Student: The target is the MSP domain of Saccharomyces cerevisiae SCS2, a vesicle-associated membrane protein-associated protein: AVEISPDVLVYKSPLTEQSTEYASISNNSDQTIAFKVKTTAPKFYCVRPNAAVVAPGETIQVQVIFLGLTEEPAADFKCRDKFLVITLPSPYDLNGKAVADVWSDLEAEFKQQAISKKIKVKYL

The starting antibody Fv, with heavy (HC) and light (LC) chains each numbered sequentially, is: VH: EVTLKESGPALVKPTQTLTLTCTFSGFSLSFNRVVVGWIRQPPGKALEWLANIFPDDKKDYNPSLKNRLTISKDTSKNQVVLTMTNMDPVDTATYYCARLDKRGFAVWGQGTMVTVSS VL: DIQMTQSPSSLSASVGDRVTITCLASEDIDGRLAWYQQKPGKAPKLLIYAASYLKSGVPSRFSGSGSGTDYTLTISSLQPEDFATYYCQQGYSAHETFGGGTKVEIK

Predicted structure:
């Protein structure tokens, strides 16, 4: 099976500094998968990589870099940002193409085998 | 304290290319990831967003102006640069640079007035 | 692109009045709305972010509310220093858009 963690990315004070949290994608299946990361707040995070393949038995770390604020937010501020990690089987050689270039083809063939996880964001 | 300051010509003739520079003080673009935008305001009129530049050199442009705009970053000079081609009198405005974070355009430069006339 | 319709375009009010300014987005912007104050000859200044959170140092007479497509800025008791033009701005999409502005004049 494909496992995606965590459920919540937690960014701690000071929120005025850039900070990195990590998501993990573990491919415990017997075939190569591709993944893509979407977010509701693409302007304020750098995600690296935001798409890639994961070989059978491998785990990949995805850096989720929060860019920070010019001042601390209100103490009661609730972050509504979300990330969506979507995986699809990717059994074919990409021949040097990026995952983004083949994503629609993988979706067309393998959508019913997609595994996805919503990841919430919390500020402390 | 982080401040932004716009610089560039006060007067540009029609058809010329405008180059504006936003210089950061108290903050290094080489070591910090920030989103910087440009916004203009014609006299007596509303604010109009022009472009954003992101840390990974991603860029977004106002679609009505995108063929005329280029935004770039020169980290060695601590600057963000906006270039706008084929200037017209309707482009007469105060031009602002501003730092964008999740709250919005949180820190603004003082603005620079650019007049386009023959 | 997301259009922001701001109303009224101008208003006159007396010191102490409650003033309400509205901003209507052409599609759901999920509360990703900011309000700015601009005085003549000055750069805009952020007042309210994420629809309802006051920026540090903004007087408590200012408040923001709304969700979805409909947003409101309220000044509970207008002061002489509140004479300014106010703009809303959506940050939901990649293409930032501002409302047309509301000029608040003191009677």
């Amino acid at each position: 099976a494909v496992e995606i963690s965590p459920d919540v990315l937690v960014y701690k004070s000071p929120l005025t500094e850039q900070s990195t949290e990590y998501a993990s994608i573990s491919n415990n299946s017997d075939q190569t998968i591709a993944f893509k990361v979407k977010t509701t707040a693409p302007k304020f995070y750098c995600v690296r990589p935001n798409a890639a393949v994961v070989a059978p038995g491998e785990t990949i770390q995805v850096q989720v870099i929060f860019l920070g604020l010019t001042e601390e937010p209100a103490a009661d501020f609730k972050c509504r940002d979300k990330f969506l990690v979507i995986t699809l089987p990717s059994p074919y050689d990409l021949n040097g193409k990026a995952v983004a270039d083949v994503w629609s083809d993988l979706e067309a063939e393998f959508k019913q085998q997609a595994i996805s996880k919503k990841i919430k964001v919390k500020y402390l | 304290e982080v401040t932004l300051k716009e610089s560039g010509p006060a007067l540009v003739k029609p058809t010329q290319t405008l180059t504006l520079t936003c210089t950061f003080s108290g903050f290094s673009l080489s070591f910090n990831r920030v989103v910087v935008g440009w916004i203009r305001q014609p006299p007596g009129k509303a604010l109009e967003w022009l472009a954003n530049i992101f840390p990974d050199d991603k860029k977004d442009y106002n679609p009505s102006l995108k063929n005329r705009l280029t935004i770039s970053k020169d980290t060695s000079k601590n600057q963000v640069v906006l270039t706008m081609t084929n200037m017209d009198p309707v482009d007469t405005a105060t031009y602002y640079c501003a730092r964008l974070d999740k709250r919005g355009f949180a820190v603004w430069g003082q603005g620079t007035m650019v007049t386009v006339s023959s | 692109d997301i259009q922001m319709t701001q109303s009224p375009s101008s208003l006159s009010a007396s010191v102490g009045d409650r003033v309400t300014i509205t901003c209507l987005a052409s599609e759901d912007i999920d509360g990703r709305l900011a309000w700015y104050q601009q005085k003549p000859g000055k750069a805009p200044k952020l007042l309210i972010y994420a629809a309802s959170y006051l920026k540090s140092g903004v007087p408590s007479r200012f408040s923001g509310s709304g969700s979805g497509t409909d947003y409101t800025l309220t000044i509970s008791s207008l002061q002489p220093e509140d004479f300014a033009t106010y703009y809303c701005q959506q940050g939901y999409s990649a293409h930032e858009t501002f409302g047309g502005g509301t000029k608040v004049e003191i009677k």

All binding effects here are estimated from modeled structures, and none has been tested experimentally.

What do HC D101W and K102R do to complex formation?

Tutor: It is predicted to be strongly disfavored. In CDR-H3, HC Asp101 hydrogen-bonds to target Thr70, while HC Lys102 lies among target Phe44, Phe66 and Tyr123 and pairs with Asp81. The variant cannot be placed reliably, so its contacts are unknown. The larger side chains may not fit.

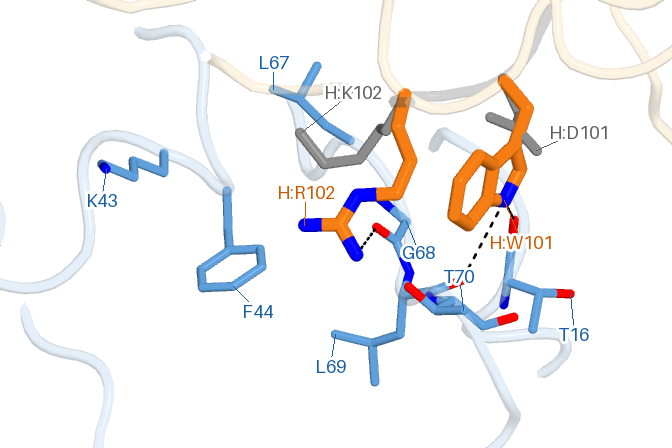
HC D101W and K102R near target Phe44, Leu69 and Thr70, with the old binder overlaid on the new pose, old side chains gray, new ones orange and target residues blue. These views use one predicted model apiece and draw its polar contacts as dashes; some don't hold up in repeat predictions, and the text doesn't count them.

Student: Is HC L100D with A106L beneficial, detrimental or neutral?

Tutor: Severely detrimental, by prediction. HC Leu100 rests against target Phe44, and HC Ala106 against target Thr70. Again no dependable binding orientation emerges. A carboxylate beside an aromatic ring could be costly, as could crowding at HC position 106.

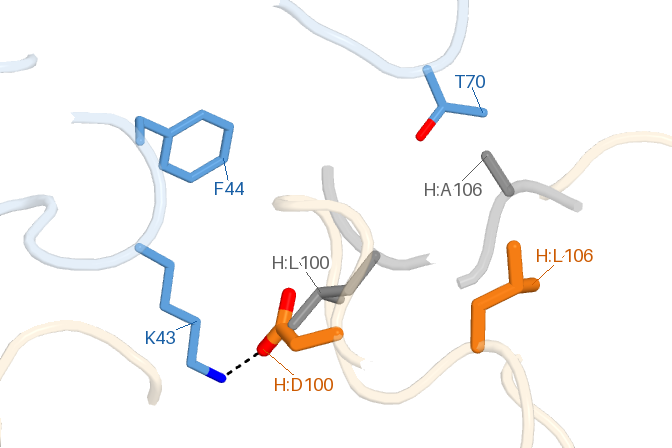
HC L100D and A106L with target Lys43, Phe44 and Thr70.

Student: Would HC R99Y bind any differently from the current lead?

Tutor: Essentially no differently, as modeled. Tyrosine leans on target Thr70 as arginine does, suggesting that this CDR-H3 contact needs no positive charge.

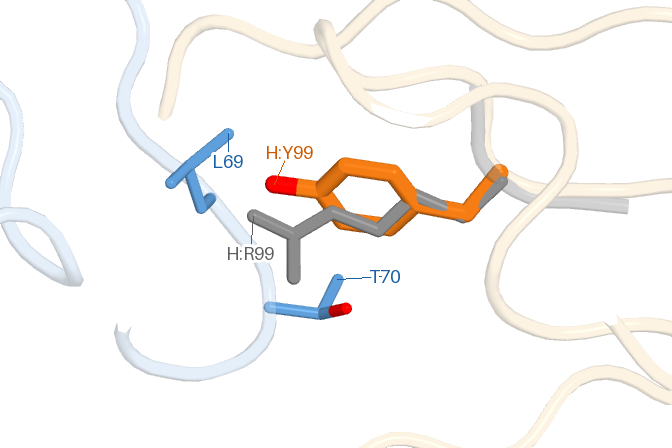
HC R99Y beside target Leu69 and Thr70.

Student: Does HC R33D make a stronger or weaker binder?

Tutor: Probably weaker, the prediction suggests. In CDR-H1, HC Arg33 touches target Gln18, Ile65 and Leu67, and aspartate keeps only Gln18. Losing that reach may outweigh relief from the like charge of target Arg48.

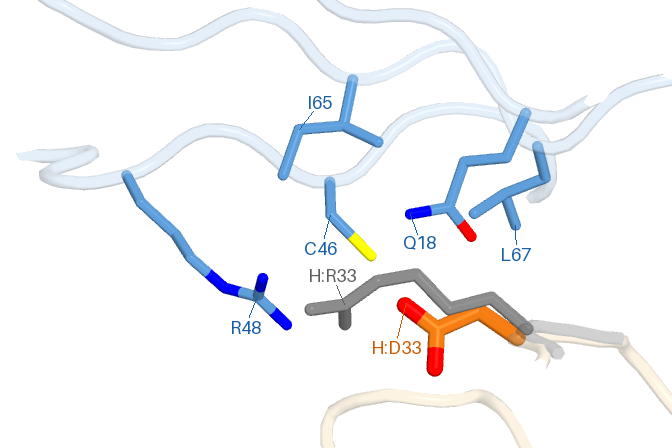
HC R33D with target Gln18, Arg48, Ile65 and Leu67.

Student: Does HC R103H with LC R32Y improve, impair or maintain binding?

Tutor: It likely maintains predicted binding. HC position 103 trades polar bonds with target Thr70 and Glu71 for packing against Leu69 and Phe77. In CDR-L1, LC Tyr32 still hydrogen-bonds to target Thr40 and replaces the Asp81 salt bridge with a hydrogen bond. These exchanges may balance.

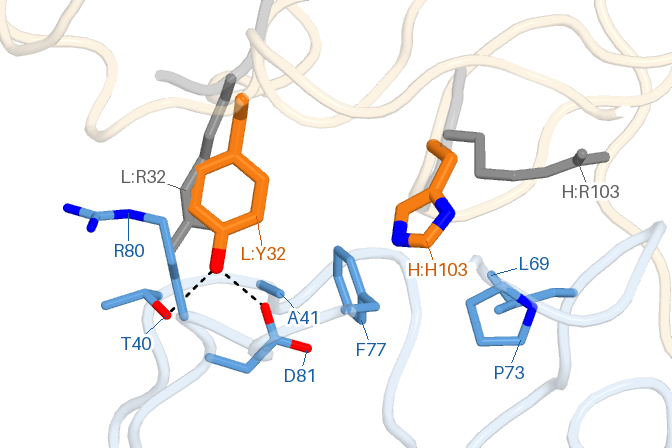
LC R32Y and HC R103H with target Thr40, Leu69, Phe77 and Asp81.

Student: After HC R99S and LC S93D, does the antibody attach better?

Tutor: No, it is predicted to attach less well. The short HC Ser99 only grazes target Thr70, and HC Arg33 loses target Ile65 and Leu67. LC Asp93 keeps the backbone hydrogen bond to target Lys43. Lost packing is a plausible cause, though neither mutation is isolated.

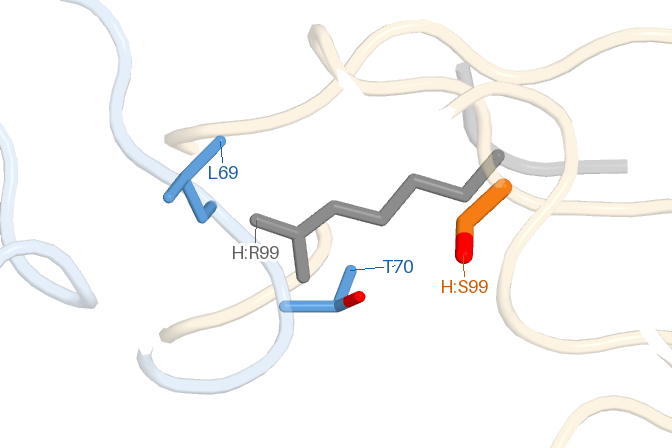
HC R99S beside target Leu69 and Thr70.

Student: How do HC D56E and LC R32N affect complex formation?

Tutor: It is predicted to be favored, and this variant replaces the starting design as the current lead. In CDR-H2, the longer HC Glu56 preserves the salt bridge to target Arg48. LC Asn32 gives up arginine's bonds to target Thr40 and Asp81. These contacts don't explain the gain, and either mutation could be responsible.

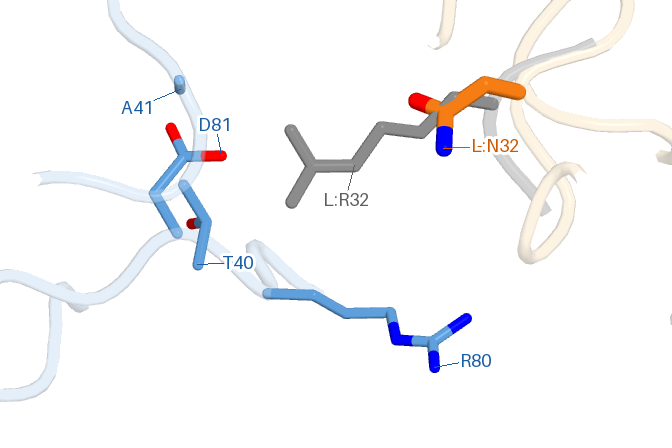
LC R32N with target Thr40, Ala41, Arg80 and Asp81.

Student: Which label fits LC K55N: beneficial, detrimental or neutral?

Tutor: Neutral, by prediction. This CDR-L2 position loses its salt bridge to target Glu71, but neighboring LC Ser56 gains a hydrogen bond to that glutamate, perhaps compensating. The current lead keeps lysine.

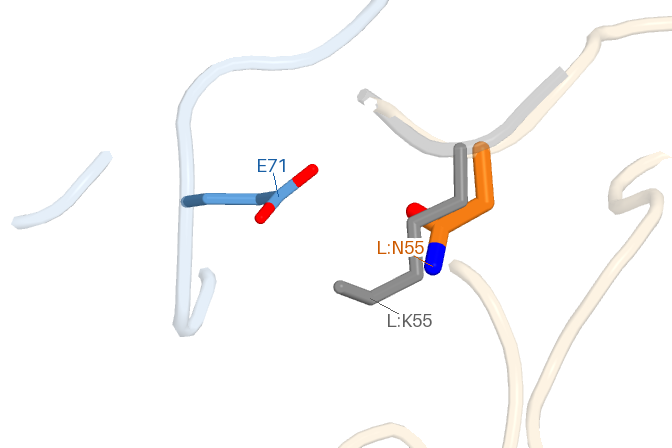
LC K55N beside target Glu71.

Student: Would HC K102Y with LC G91D change binding?

Tutor: Yes, it is predicted to be far weaker. HC Tyr102 loses target Phe44, Phe66 and Asp81 while hydrogen-bonding to Tyr123. LC Asp91 swaps a backbone hydrogen bond to target Lys43 for a salt bridge. HC Leu100 also leaves target Phe44, so added bulk at either site may unsettle CDR-H3 despite the attractive new bonds.

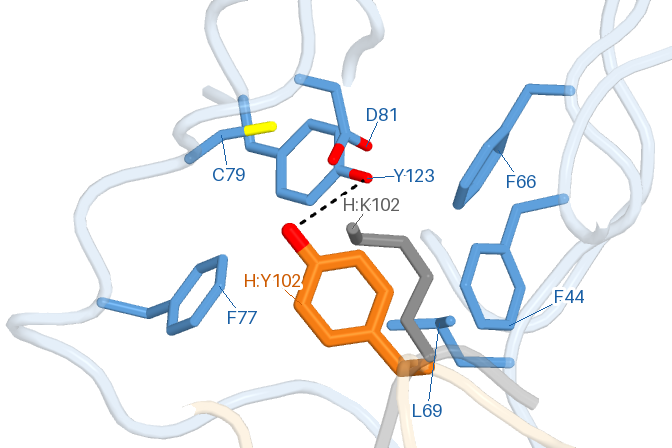
HC K102Y among target Phe44, Phe66, Phe77, Asp81 and Tyr123.

Student: Is the binder stronger or weaker with HC R103Q and LC A94L?

Tutor: Slightly stronger in the prediction, and both mutations join the current lead. HC Gln103 exchanges the salt bridge with target Glu71 for a hydrogen bond to its backbone, and meets target Leu69. In CDR-L3, LC Leu94 lies against target Lys43, which alanine scarcely reaches. Either new packing contact could help, since even lysine offers a nonpolar stem.

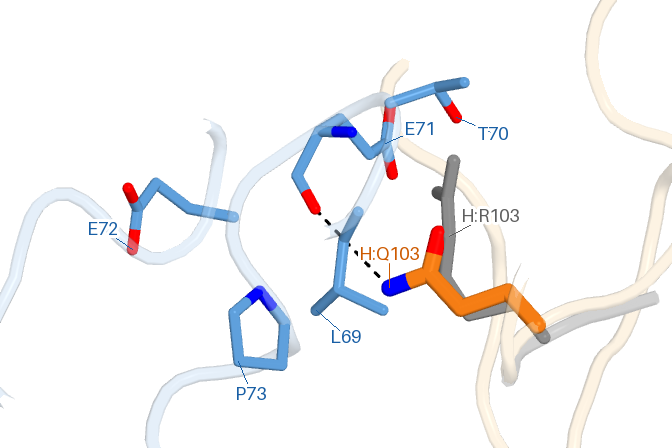
HC R103Q with target Leu69, Thr70 and Glu71.

Student: What is your estimate for HC Q103V with V107Y?

Tutor: It likely impairs modeled binding slightly. HC Val103 retains target Leu69, but its side chain cannot hydrogen-bond to the Glu71 backbone. HC Tyr107 contacts target Thr70, as valine does. The cost could come from valine's branched shape or tyrosine's bulk.

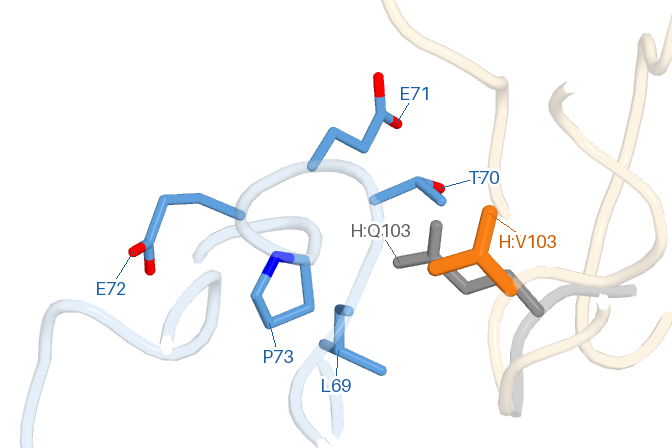
HC Q103V with target Leu69, Glu71 and Pro73.

Student: Does the antibody attach better after HC K58W and LC D30Y?

Tutor: No, it is expected to attach about as before. HC Trp58 covers target Pro42 and Lys43, where lysine makes little contact, while LC Tyr30 forfeits a salt bridge to target Arg80. Gain and loss may cancel.

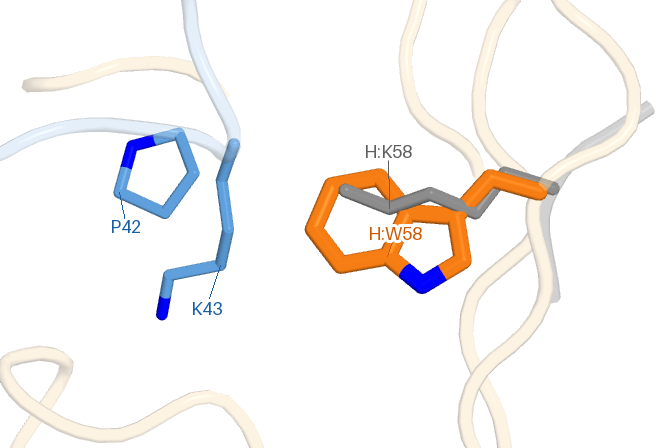
HC K58W beside target Pro42 and Lys43.

Student: What happens to complex formation with HC R99L and LC Y53M?

Tutor: It is predicted to be slightly disfavored. HC Leu99 lacks arginine's steady contact with target Thr70, whereas LC Met53 still meets target Asp76 and Phe77 as tyrosine does. The missing Thr70 contact echoes the serine variant, although removing the aromatic ring may also matter.

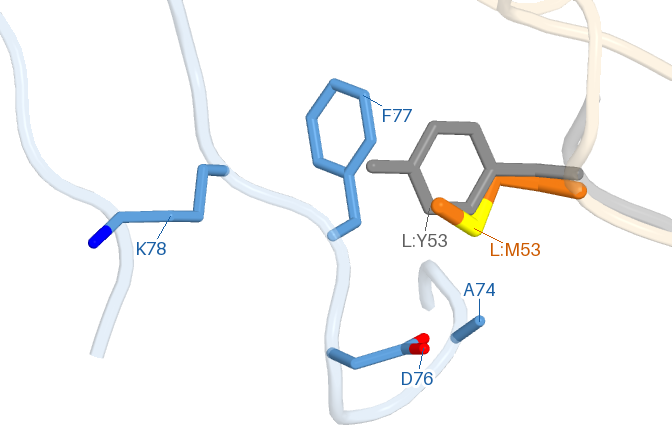
LC Y53M with target Ala74, Asp76 and Phe77.

Student: How would you label HC N32D with Q103W?

Tutor: Neutral, as modeled. HC Trp103 keeps target Leu69 and the bond to the Glu71 backbone, adding Pro73 and Phe77. HC position 32 hardly engages the target in either form. HC Lys102 loses some packing, so the ring may merely redistribute contacts.

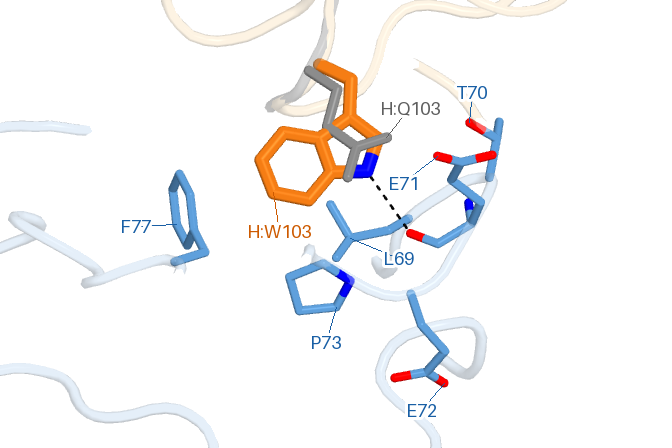
HC Q103W with target Leu69, Glu71, Pro73 and Phe77.

Student: Would HC L29K bind any differently?

Tutor: No, predicted binding is essentially unchanged. Neither leucine nor lysine at this CDR-H1 position touches the target consistently, which may explain the tolerance.

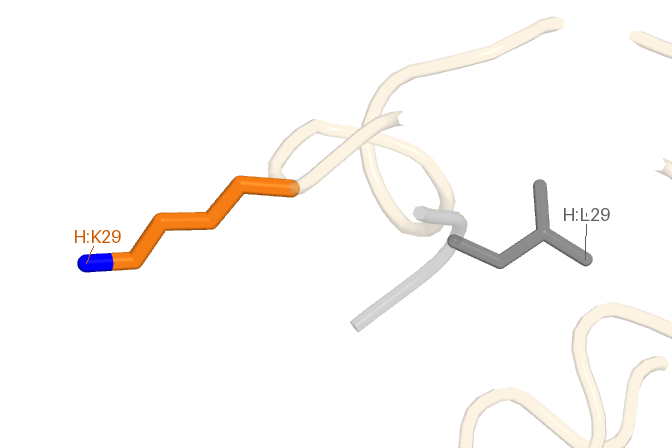
HC L29K, with the old binder overlaid on the new pose and no target residue close enough to draw.

Student: Does HC F54R give a stronger or weaker binder?

Tutor: Stronger, by prediction, and it becomes the current lead. Both side chains reach from CDR-H2 to rest against target Lys43, and no new contact appears. The contacts leave this gain unexplained, especially as it puts two positive residues together.

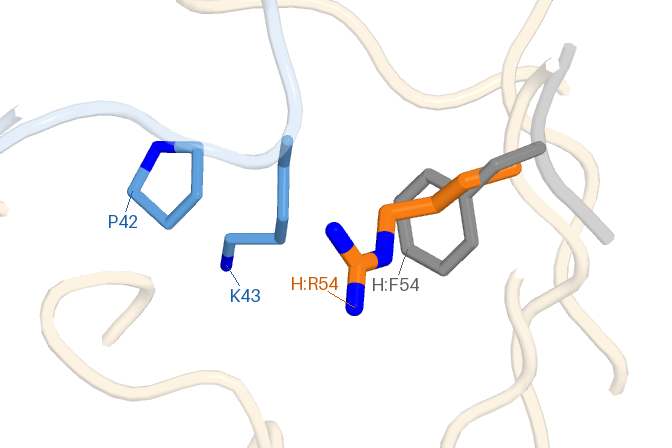
HC F54R beside target Pro42 and Lys43.

Student: After HC K102A, does the antibody attach better?

Tutor: No, about as before in the prediction, so lysine stays. Alanine keeps target Phe44 but loses Phe66 and the Asp81 salt bridge, while HC Arg54 and LC Leu94 pick up target Pro42. The bridge seems dispensable here, perhaps because it barely repays the cost of stripping water from the charges.

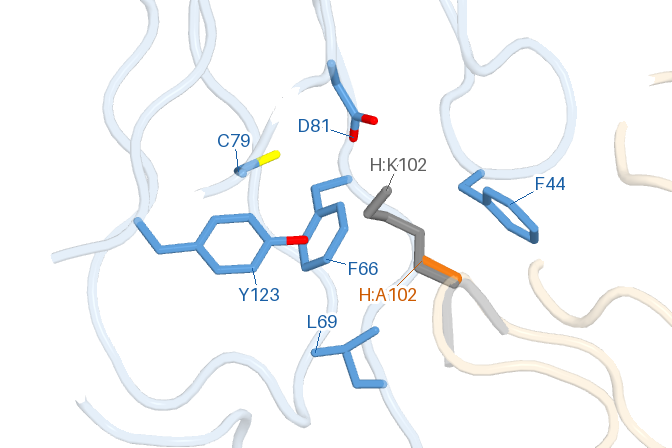
HC K102A with target Phe44, Phe66, Asp81 and Tyr123.

Student: Which design is best overall?

Tutor: The one carrying HC F54R, D56E and R103Q with LC R32N and A94L, predicted to bind far better than the start: VH: EVTLKESGPALVKPTQTLTLTCTFSGFSLSFNRVVVGWIRQPPGKALEWLANIRPEDKKDYNPSLKNRLTISKDTSKNQVVLTMTNMDPVDTATYYCARLDKQGFAVWGQGTMVTVSS VL: DIQMTQSPSSLSASVGDRVTITCLASEDIDGNLAWYQQKPGKAPKLLIYAASYLKSGVPSRFSGSGSGTDYTLTISSLQPEDFATYYCQQGYSLHETFGGGTKVEIK

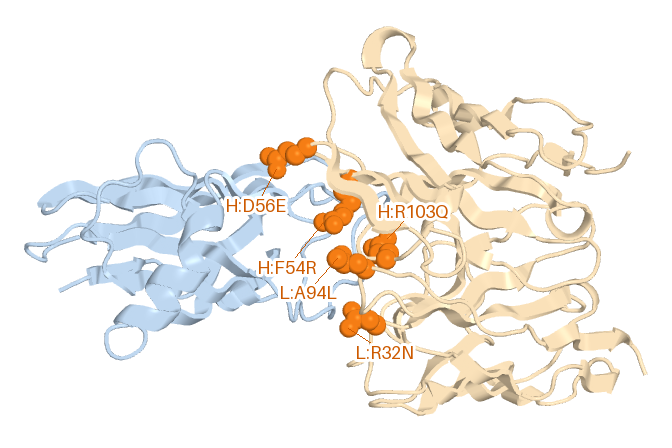
The whole final complex, with the target pale blue, the binder pale orange and the side chains that differ from the start as orange spheres.

Student: What does this target want from a binder?

Tutor: The predictions favor a CDR-H3 fitted against target Phe44 and the Leu69 to Glu71 loop. That suggests keeping hydrophobic HC Leu100, hydrogen-bonding HC Asp101, small HC Ala106, and arginine or tyrosine at HC 99 to reach target Thr70. HC 103 accepts glutamine or tryptophan.

Around that core, they favor a long HC Arg33, an acidic HC Glu56 facing target Arg48, and HC Arg54 and LC Leu94 against target Lys43. LC 32 need not touch the target. Only the benefit of HC Arg54 is isolated, as the other retained mutations come in pairs.

They argue against shortening HC 33 or 99 and, judging from paired mutations, against charge at HC 100 or extra bulk at HC 101, HC 102, HC 106 and LC 91. Preserving the fit there appears to matter more than adding salt bridges.